# Substitutions in a nanobody designed against GrlR

The target is the negative regulator GrlR from *Acinetobacter*.

Target sequence: MKDGIFYVVFRNSGHGFGEGTVVINNNKINGGDPNHTYSGHIEDNLVKLTVHKHRKSALSIFDQESNYRINLTFQESGFGFSLKGHVEDNQNITIEADAKFIGELAI

Starting nanobody, numbered sequentially along the chain: QVQLQESGGGLVQAGGSLRLSCAASGSSGYFYYWGWYRQAPGKQRELVAHSIREFFNNYADSVKGRFTISRDNAKNTVYLQMNSLKPEDTAVYYCNAARRIDWSKWGNYWGQGTQVTVSS

Modelled complex:
């Protein structure tokens, strides 16, 4: 993935839905949505994320109340990227996402 | 409250066409996500096509070039045009939609499904 700002739509195998924004810079990923923060990095076609629920009462599409790790593979798809993977400690929780480049980083 | 109702399924011969519709009732809001899924007997539900705002229309490889997803936001309706149907397309087709309810909440809705049967 190139550096930039991405709009992301995501869903899990429990039919949870959400959307958020991520920033990619030098193979590092940082972002969030109204209920979560995301941080991690890219290695080849693998994305490794830590997700933190920053709102105690928020609805979560992940099966965790605190920090947990997600591993995703990605491929180019139309105007962006398609991502698929699992919660690291629970292979039954599948995650799918679609990311679209929406802007350049500040210089 | 929000209810999705599929229509347009049925029996069709291989090579034929069907047009599925799914209408949302109980909300005048904007649905940023519409998806069509299908489930054949003994198989897991799979994504067929989805439409995300004005910039994503994606298709499963097995239906690319044959199926077209479209939406009419004024009617809160999504369509699936299915051409060149094959017996392998036989399944129950489910409509899925998502919208933002407020700044921190999203709604996720499913229809009850419509049967599509493609005979040889």

All structures and outcomes here are computed predictions, and none has been measured.

## 1. Tyr32Met and Ala98Tyr

For the Tyr32Met, Ala98Tyr variant, the predicted strength of binding persists at about the same level. Binder residue 32 moves from target Glu19 to Phe17, which residue 98 touches both before and after. Binder Trp106 also gains target Phe17 but loses Pro34 and its hydrogen bond to Glu19, so gains and losses may cancel. The starting design remains the template, the best design so far.

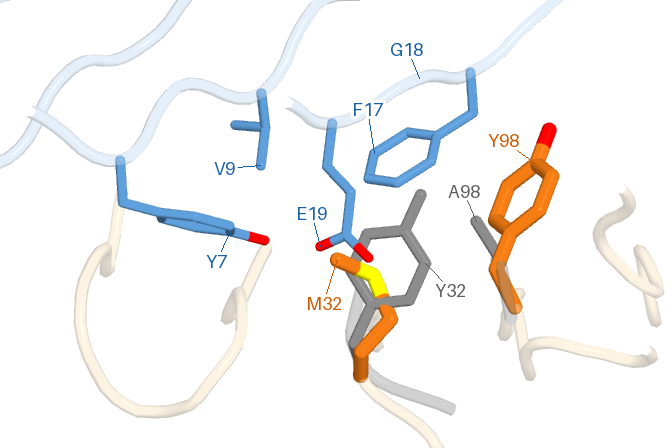
Tyr32Met and Ala98Tyr near target Phe17 and Glu19, with old side chains gray, new ones orange and target residues blue. These views use one predicted model apiece and draw its polar contacts as dashes; the discussion ignores those that don't recur across predictions.

## 2. Tyr32Leu

Under Tyr32Leu, predicted affinity for the target goes up. This CDR1 position leaves target Glu19 for Val9, plausibly a better partner for a hydrophobic side chain. Binder Trp106 also trades its hydrogen bond with target Glu19 for one with the Phe17 backbone. This variant becomes the template.

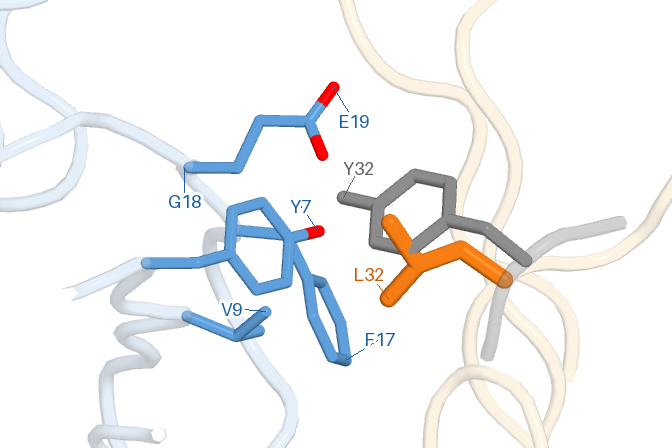
Tyr32Leu near target Val9, Phe17 and Glu19.

## 3. Arg53Ser and Asn58Lys

Carrying Arg53Ser and Asn58Lys, the modelled complex appears far less stable than the template, and neither is kept. Binder Arg53 had hydrogen-bonded to target Tyr7 and formed a salt bridge with Glu19, which short, neutral serine cannot reproduce. The variant has no reliable placement, so its contacts are unknown.

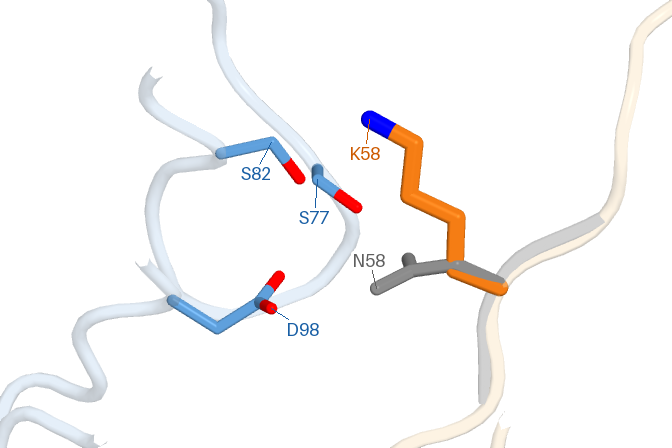
Asn58Lys near target Ser77, Ser82 and Asp98, with the variant superimposed on the template's pose.

## 4. Asn58Lys

With Asn58Lys alone, predicted binding persists essentially unchanged relative to the template, which is retained. Hydrogen bonds to target Ser77 and Asp98 give way to one with Ser82. This tolerance points to Arg53Ser as the likely cause of the preceding loss.

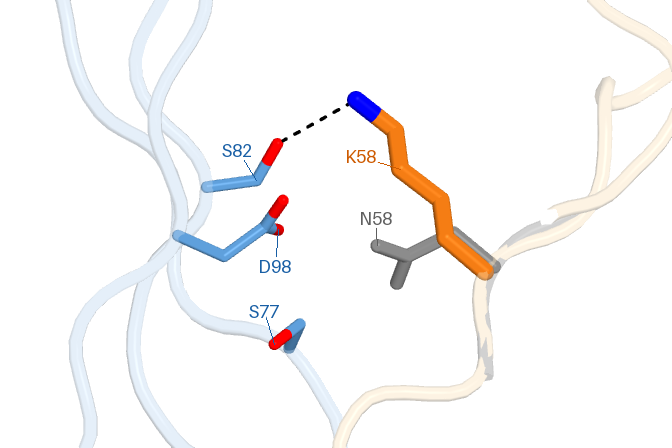
Asn58Lys near target Ser77, Ser82 and Asp98.

## 5. Leu32Tyr, Arg53Lys and Trp103Ser

What Leu32Tyr, Arg53Lys and Trp103Ser do together is reduce predicted binding. The nanobody shifts, and its residue 32 moves from target Val9 to Phe17. Binder Lys53 keeps the salt bridge to target Glu19 but loses Tyr7, while binder Ser103 gives up tryptophan's packing against target Pro34 and Arg55. Any of these may contribute, and the template stands.

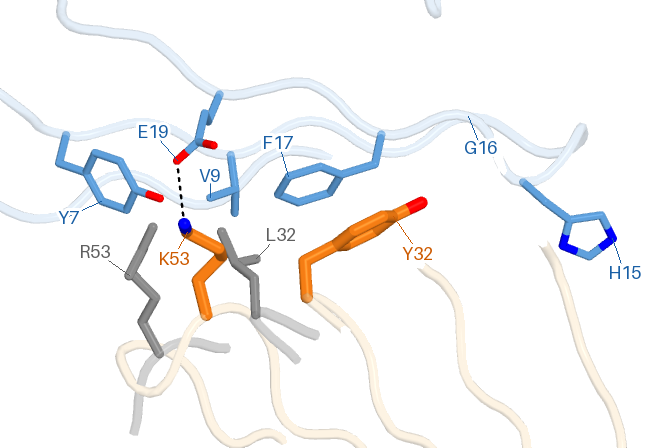
Arg53Lys and Leu32Tyr near target Tyr7, Val9, Phe17 and Glu19.

## 6. Ile52Asp

For the Ile52Asp variant, the computed strength of binding shrinks sharply, and no dependable pose emerges. Binder Ile52 rests against target Val9, close to target Asp98. A carboxylate here probably sacrifices hydrophobic contact and brings like charges together. Isoleucine stays.

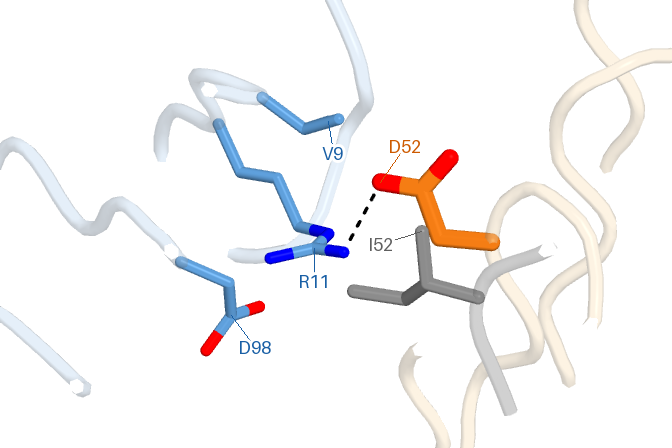
Ile52Asp near target Val9, Arg11 and Asp98.

## 7. Glu54Asp, Phe56Pro and Trp103Tyr

Under Glu54Asp, Phe56Pro and Trp103Tyr, predicted affinity goes up. Binder residue 56 releases target Asp98, Ala99 and Lys100, while binder Phe55 spreads onto target Val9, Asp98 and Ala99. Binder Asp54 gains a backbone hydrogen bond to target Lys100, although binder Arg53 loses target Tyr7 and Glu19. In CDR3, Tyr103 preserves the packing against target Pro34 and Arg55. The rearranged CDR2 may explain the gain, but no substitution is isolated. All three enter the template.

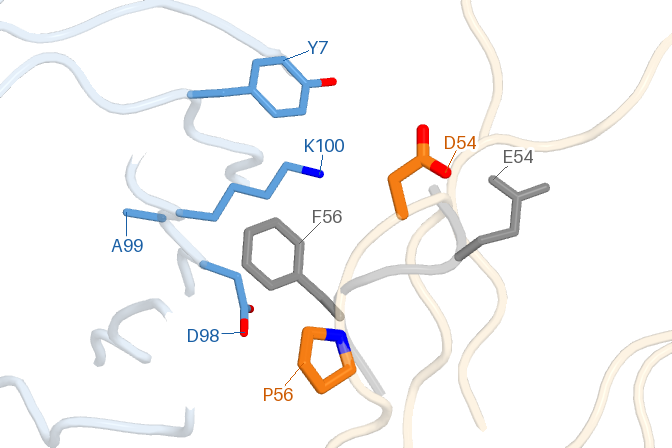
Phe56Pro and Glu54Asp near target Tyr7, Asp98, Ala99 and Lys100.

## 8. Tyr33Ser, Asp54Asn and Ser104Tyr

Carrying Tyr33Ser, Asp54Asn and Ser104Tyr, the modelled complex appears less stable than the template, and the variant is dropped. Binder residues 54 and 104 keep their backbone hydrogen bonds, and Tyr104 adds contact with target Pro34. Binder Ser33 still touches target Phe17 but no longer Arg11, so the missing ring is a possible cause.

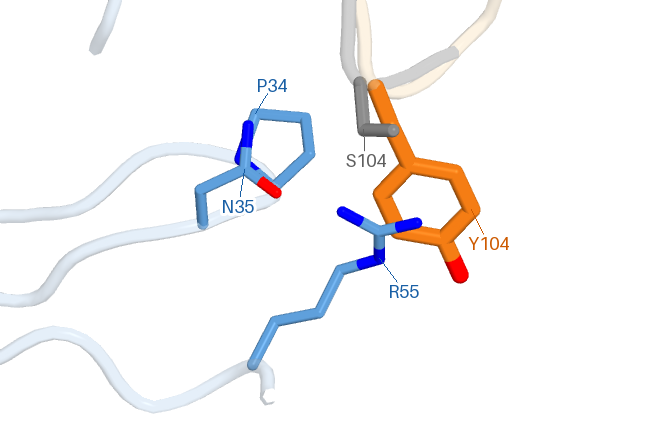
Ser104Tyr near target Pro34, Asn35 and Arg55.

## 9. Asn58Lys and Trp106Phe

With Asn58Lys and Trp106Phe, predicted binding improves relative to the template, and both are carried forward. Binder Phe106 covers target Phe17, Gly18 and Glu19, as tryptophan did. Binder residue 58, formerly grazing target Ser82 and Asp98, now puts a positive charge near target Arg11. These contacts do not explain the gain.

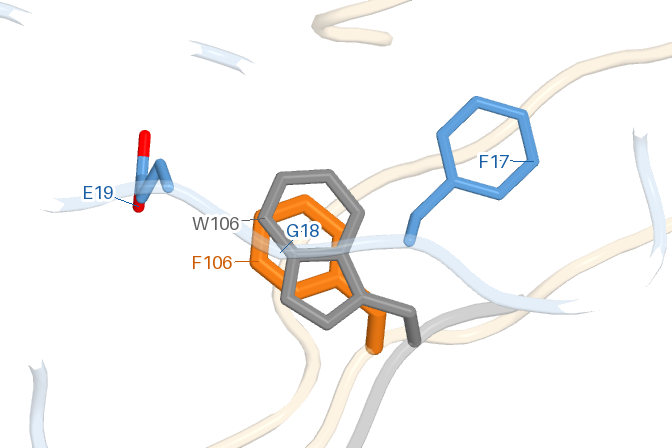
Trp106Phe near target Phe17, Gly18 and Glu19.

## 10. Phe55Ala, Asn96Phe and Arg100Val

The effect of Phe55Ala, Asn96Phe and Arg100Val is to reduce predicted binding greatly, leaving no trustworthy pose. In the template, which is kept, Phe55 spans target Tyr7, Val9, Phe79 and Asp98 through Lys100. Binder Arg100 pairs with target Glu19, whereas binder Asn96 hardly reaches the surface. Losing the ring or the salt bridge could each matter, as could the added bulk.

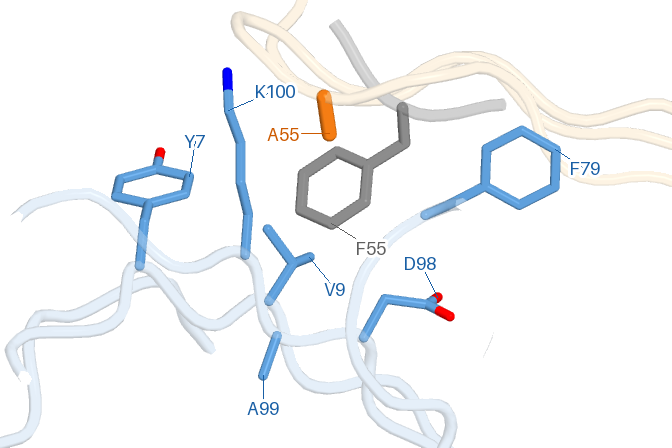
Phe55Ala near target Tyr7, Val9, Phe79 and Lys100.

## 11. Leu32Met, Ala98Tyr and Ser104Gly

For the Leu32Met, Ala98Tyr, Ser104Gly variant, the predicted strength of binding grows. Where alanine touched only target Phe17, binder Tyr98 also lies against target Gly16 and hydrogen-bonds to the backbone of Gly14, His15 and Gly16. Binder residue 32 moves from target Val9 to Phe17. Binder Gly104 keeps the backbone bond to target Asn35 but loses serine's bond to Arg55.

All three join the template. Tyrosine's bonds are a tempting explanation, yet Met32 with Tyr98 brings no gain in variant 1, so context probably matters.

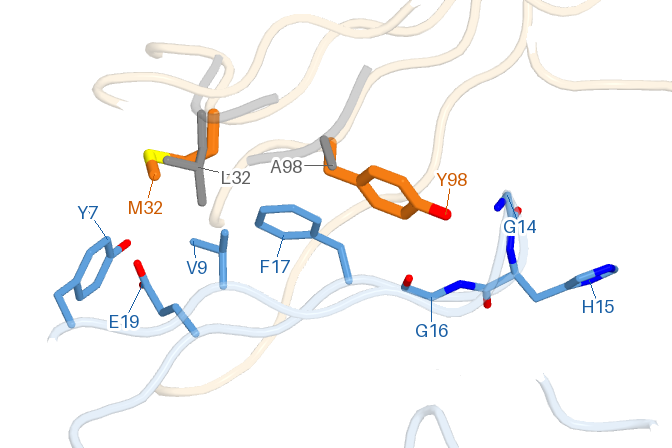
Ala98Tyr and Leu32Met near target Val9 and Gly14 through Phe17.

## 12. Asn57Pro and Lys105Asn

Under Asn57Pro and Lys105Asn, predicted affinity holds steady, and the template is unchanged. Binder residue 57 makes no lasting target contact in either form. Binder Asn105, unlike lysine, hydrogen-bonds to target Asn35 and the Leu59 backbone, without evident benefit.

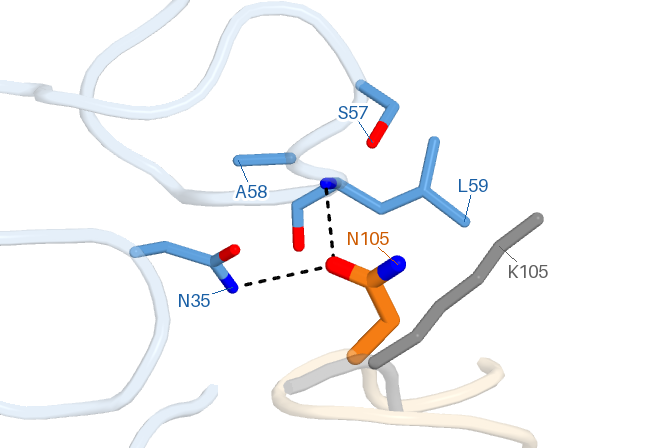
Lys105Asn near target Asn35 and Leu59.

## 13. Phe55Gly

Carrying Phe55Gly, the modelled complex appears far less stable than the template and has no well-defined pose. Glycine removes the ring that lies across target Tyr7, Val9, Asp98, Ala99 and Lys100, and may also loosen CDR2. This single substitution isolates the importance of binder Phe55, which stays.

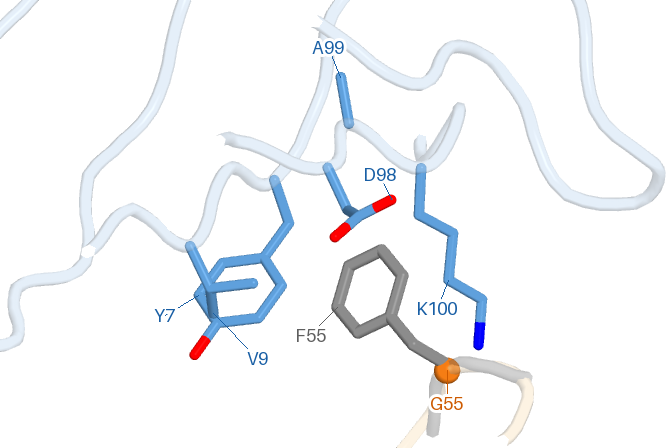
Phe55Gly near target Tyr7, Val9 and Asp98 through Lys100, with the variant superimposed on the template's pose.

## 14. Tyr33Leu, Asn96Phe and Gly104Arg

With Tyr33Leu, Asn96Phe and Gly104Arg, predicted binding deteriorates severely relative to the template. Binder Leu33 retains target Phe17 and binder Phe96 remains peripheral, but binder Arg104 loses the backbone bond to target Asn35 and meets the like-charged Arg55. The pose shifts, costing binder Tyr98 its bonds to target Gly14 and Gly16. Repulsion is a plausible contributor, and none of the three is kept.

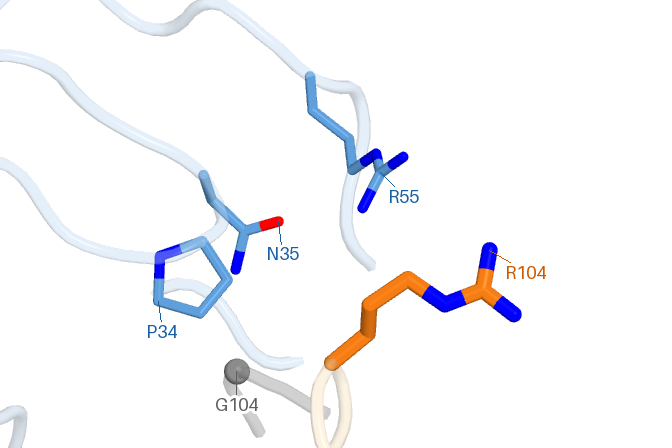
Gly104Arg near target Pro34, Asn35 and Arg55.

## 15. Gly29Ser

What Gly29Ser does is leave predicted binding much as it was. Neither residue at this CDR1 position engages the target consistently, which probably explains the indifference. The template keeps glycine.

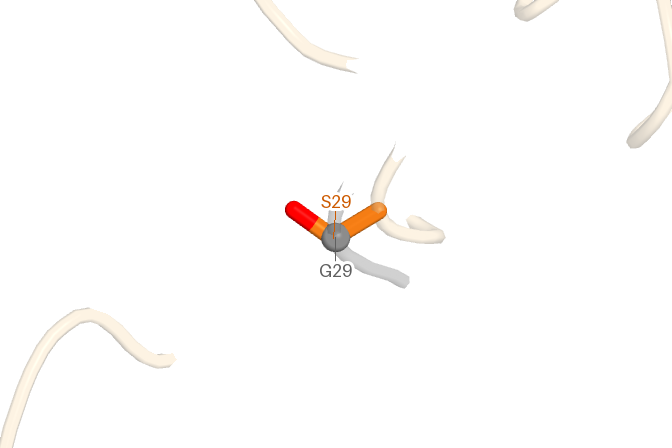
Gly29Ser, with no target residue near enough to draw.

## 16. Ile52Pro and Pro56Val

For the Ile52Pro, Pro56Val variant, the expected strength of binding shrinks greatly. Binder Ile52 sits against target Val9, Arg11 and Phe17, whereas proline only brushes the surface. Binder Val56 also loses proline's contact with target Phe79. Poorer packing and altered backbone geometry could both contribute, and the template stands.

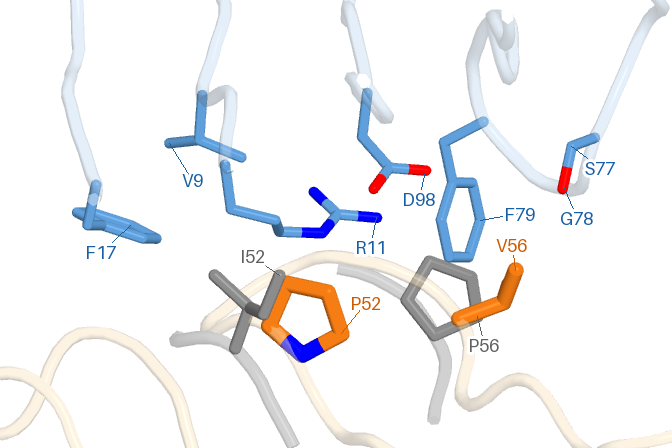
Ile52Pro and Pro56Val near target Val9, Arg11, Phe17 and Phe79.

## 17. Lys105Asn

Under Lys105Asn alone, predicted affinity holds steady, and lysine stays. The hydrogen bonds to target Asn35 and Leu59 reappear where lysine had no stable contact. They may merely replace bonds to water.

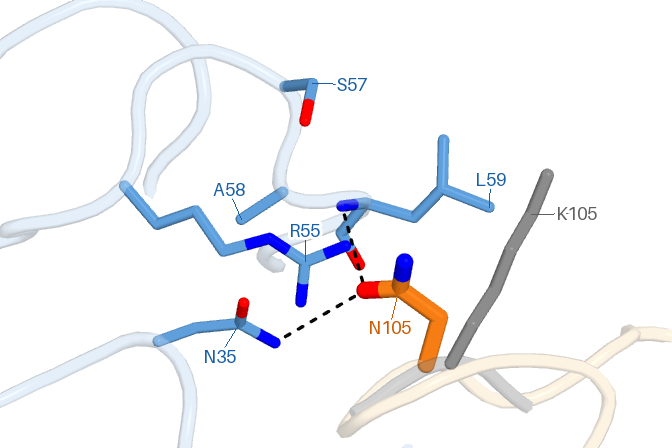
Lys105Asn near target Asn35, Arg55 and Leu59.

## What GrlR asks of a binder

The best design is variant 11, predicted to bind far better than the start through a confidently modelled interface. Relative to the start, it carries Tyr32Met, Glu54Asp, Phe56Pro, Asn58Lys, Ala98Tyr, Trp103Tyr, Ser104Gly and Trp106Phe.

Final sequence: QVQLQESGGGLVQAGGSLRLSCAASGSSGYFMYWGWYRQAPGKQRELVAHSIRDFPNKYADSVKGRFTISRDNAKNTVYLQMNSLKPEDTAVYYCNAYRRIDYGKFGNYWGQGTQVTVSS

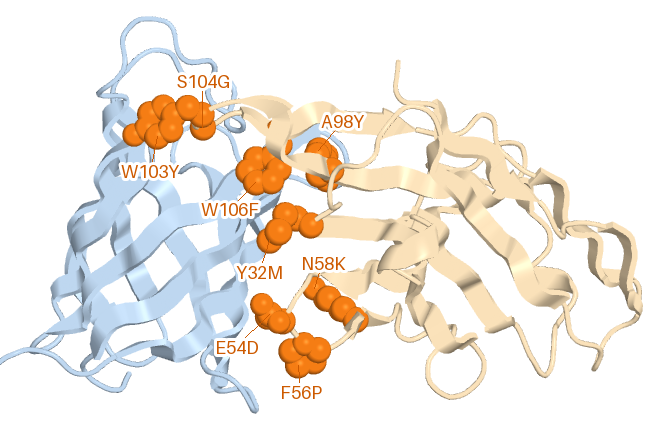
The final complex, with the target pale blue, the binder pale orange and side chains that differ from the start as orange spheres.

The predictions favor hydrophobic coverage of the target's strands. The clearest evidence concerns binder Ile52, an aliphatic side chain on target Val9, and binder Phe55, a ring spanning target Tyr7, Val9 and Asp98 through Lys100. Binder Met32, Tyr33, Tyr98 and Phe106 surround target Phe17, although their support comes from combined substitutions.

Around this core, the favored design places binder Tyr98 against the target backbone at Gly14 through Gly16 and a positive charge, binder Arg100, beside target Glu19. It has an aromatic residue at binder position 103 against target Pro34, and a small one at 104 whose backbone bonds to target Asn35.

The predictions argue against an acid at binder position 52 or loss of the ring at 55, and less directly against proline at 52, loss of the ring at 33 or a positive charge facing target Arg55. Extra hydrogen bonds from binder position 105 offer no predicted advantage.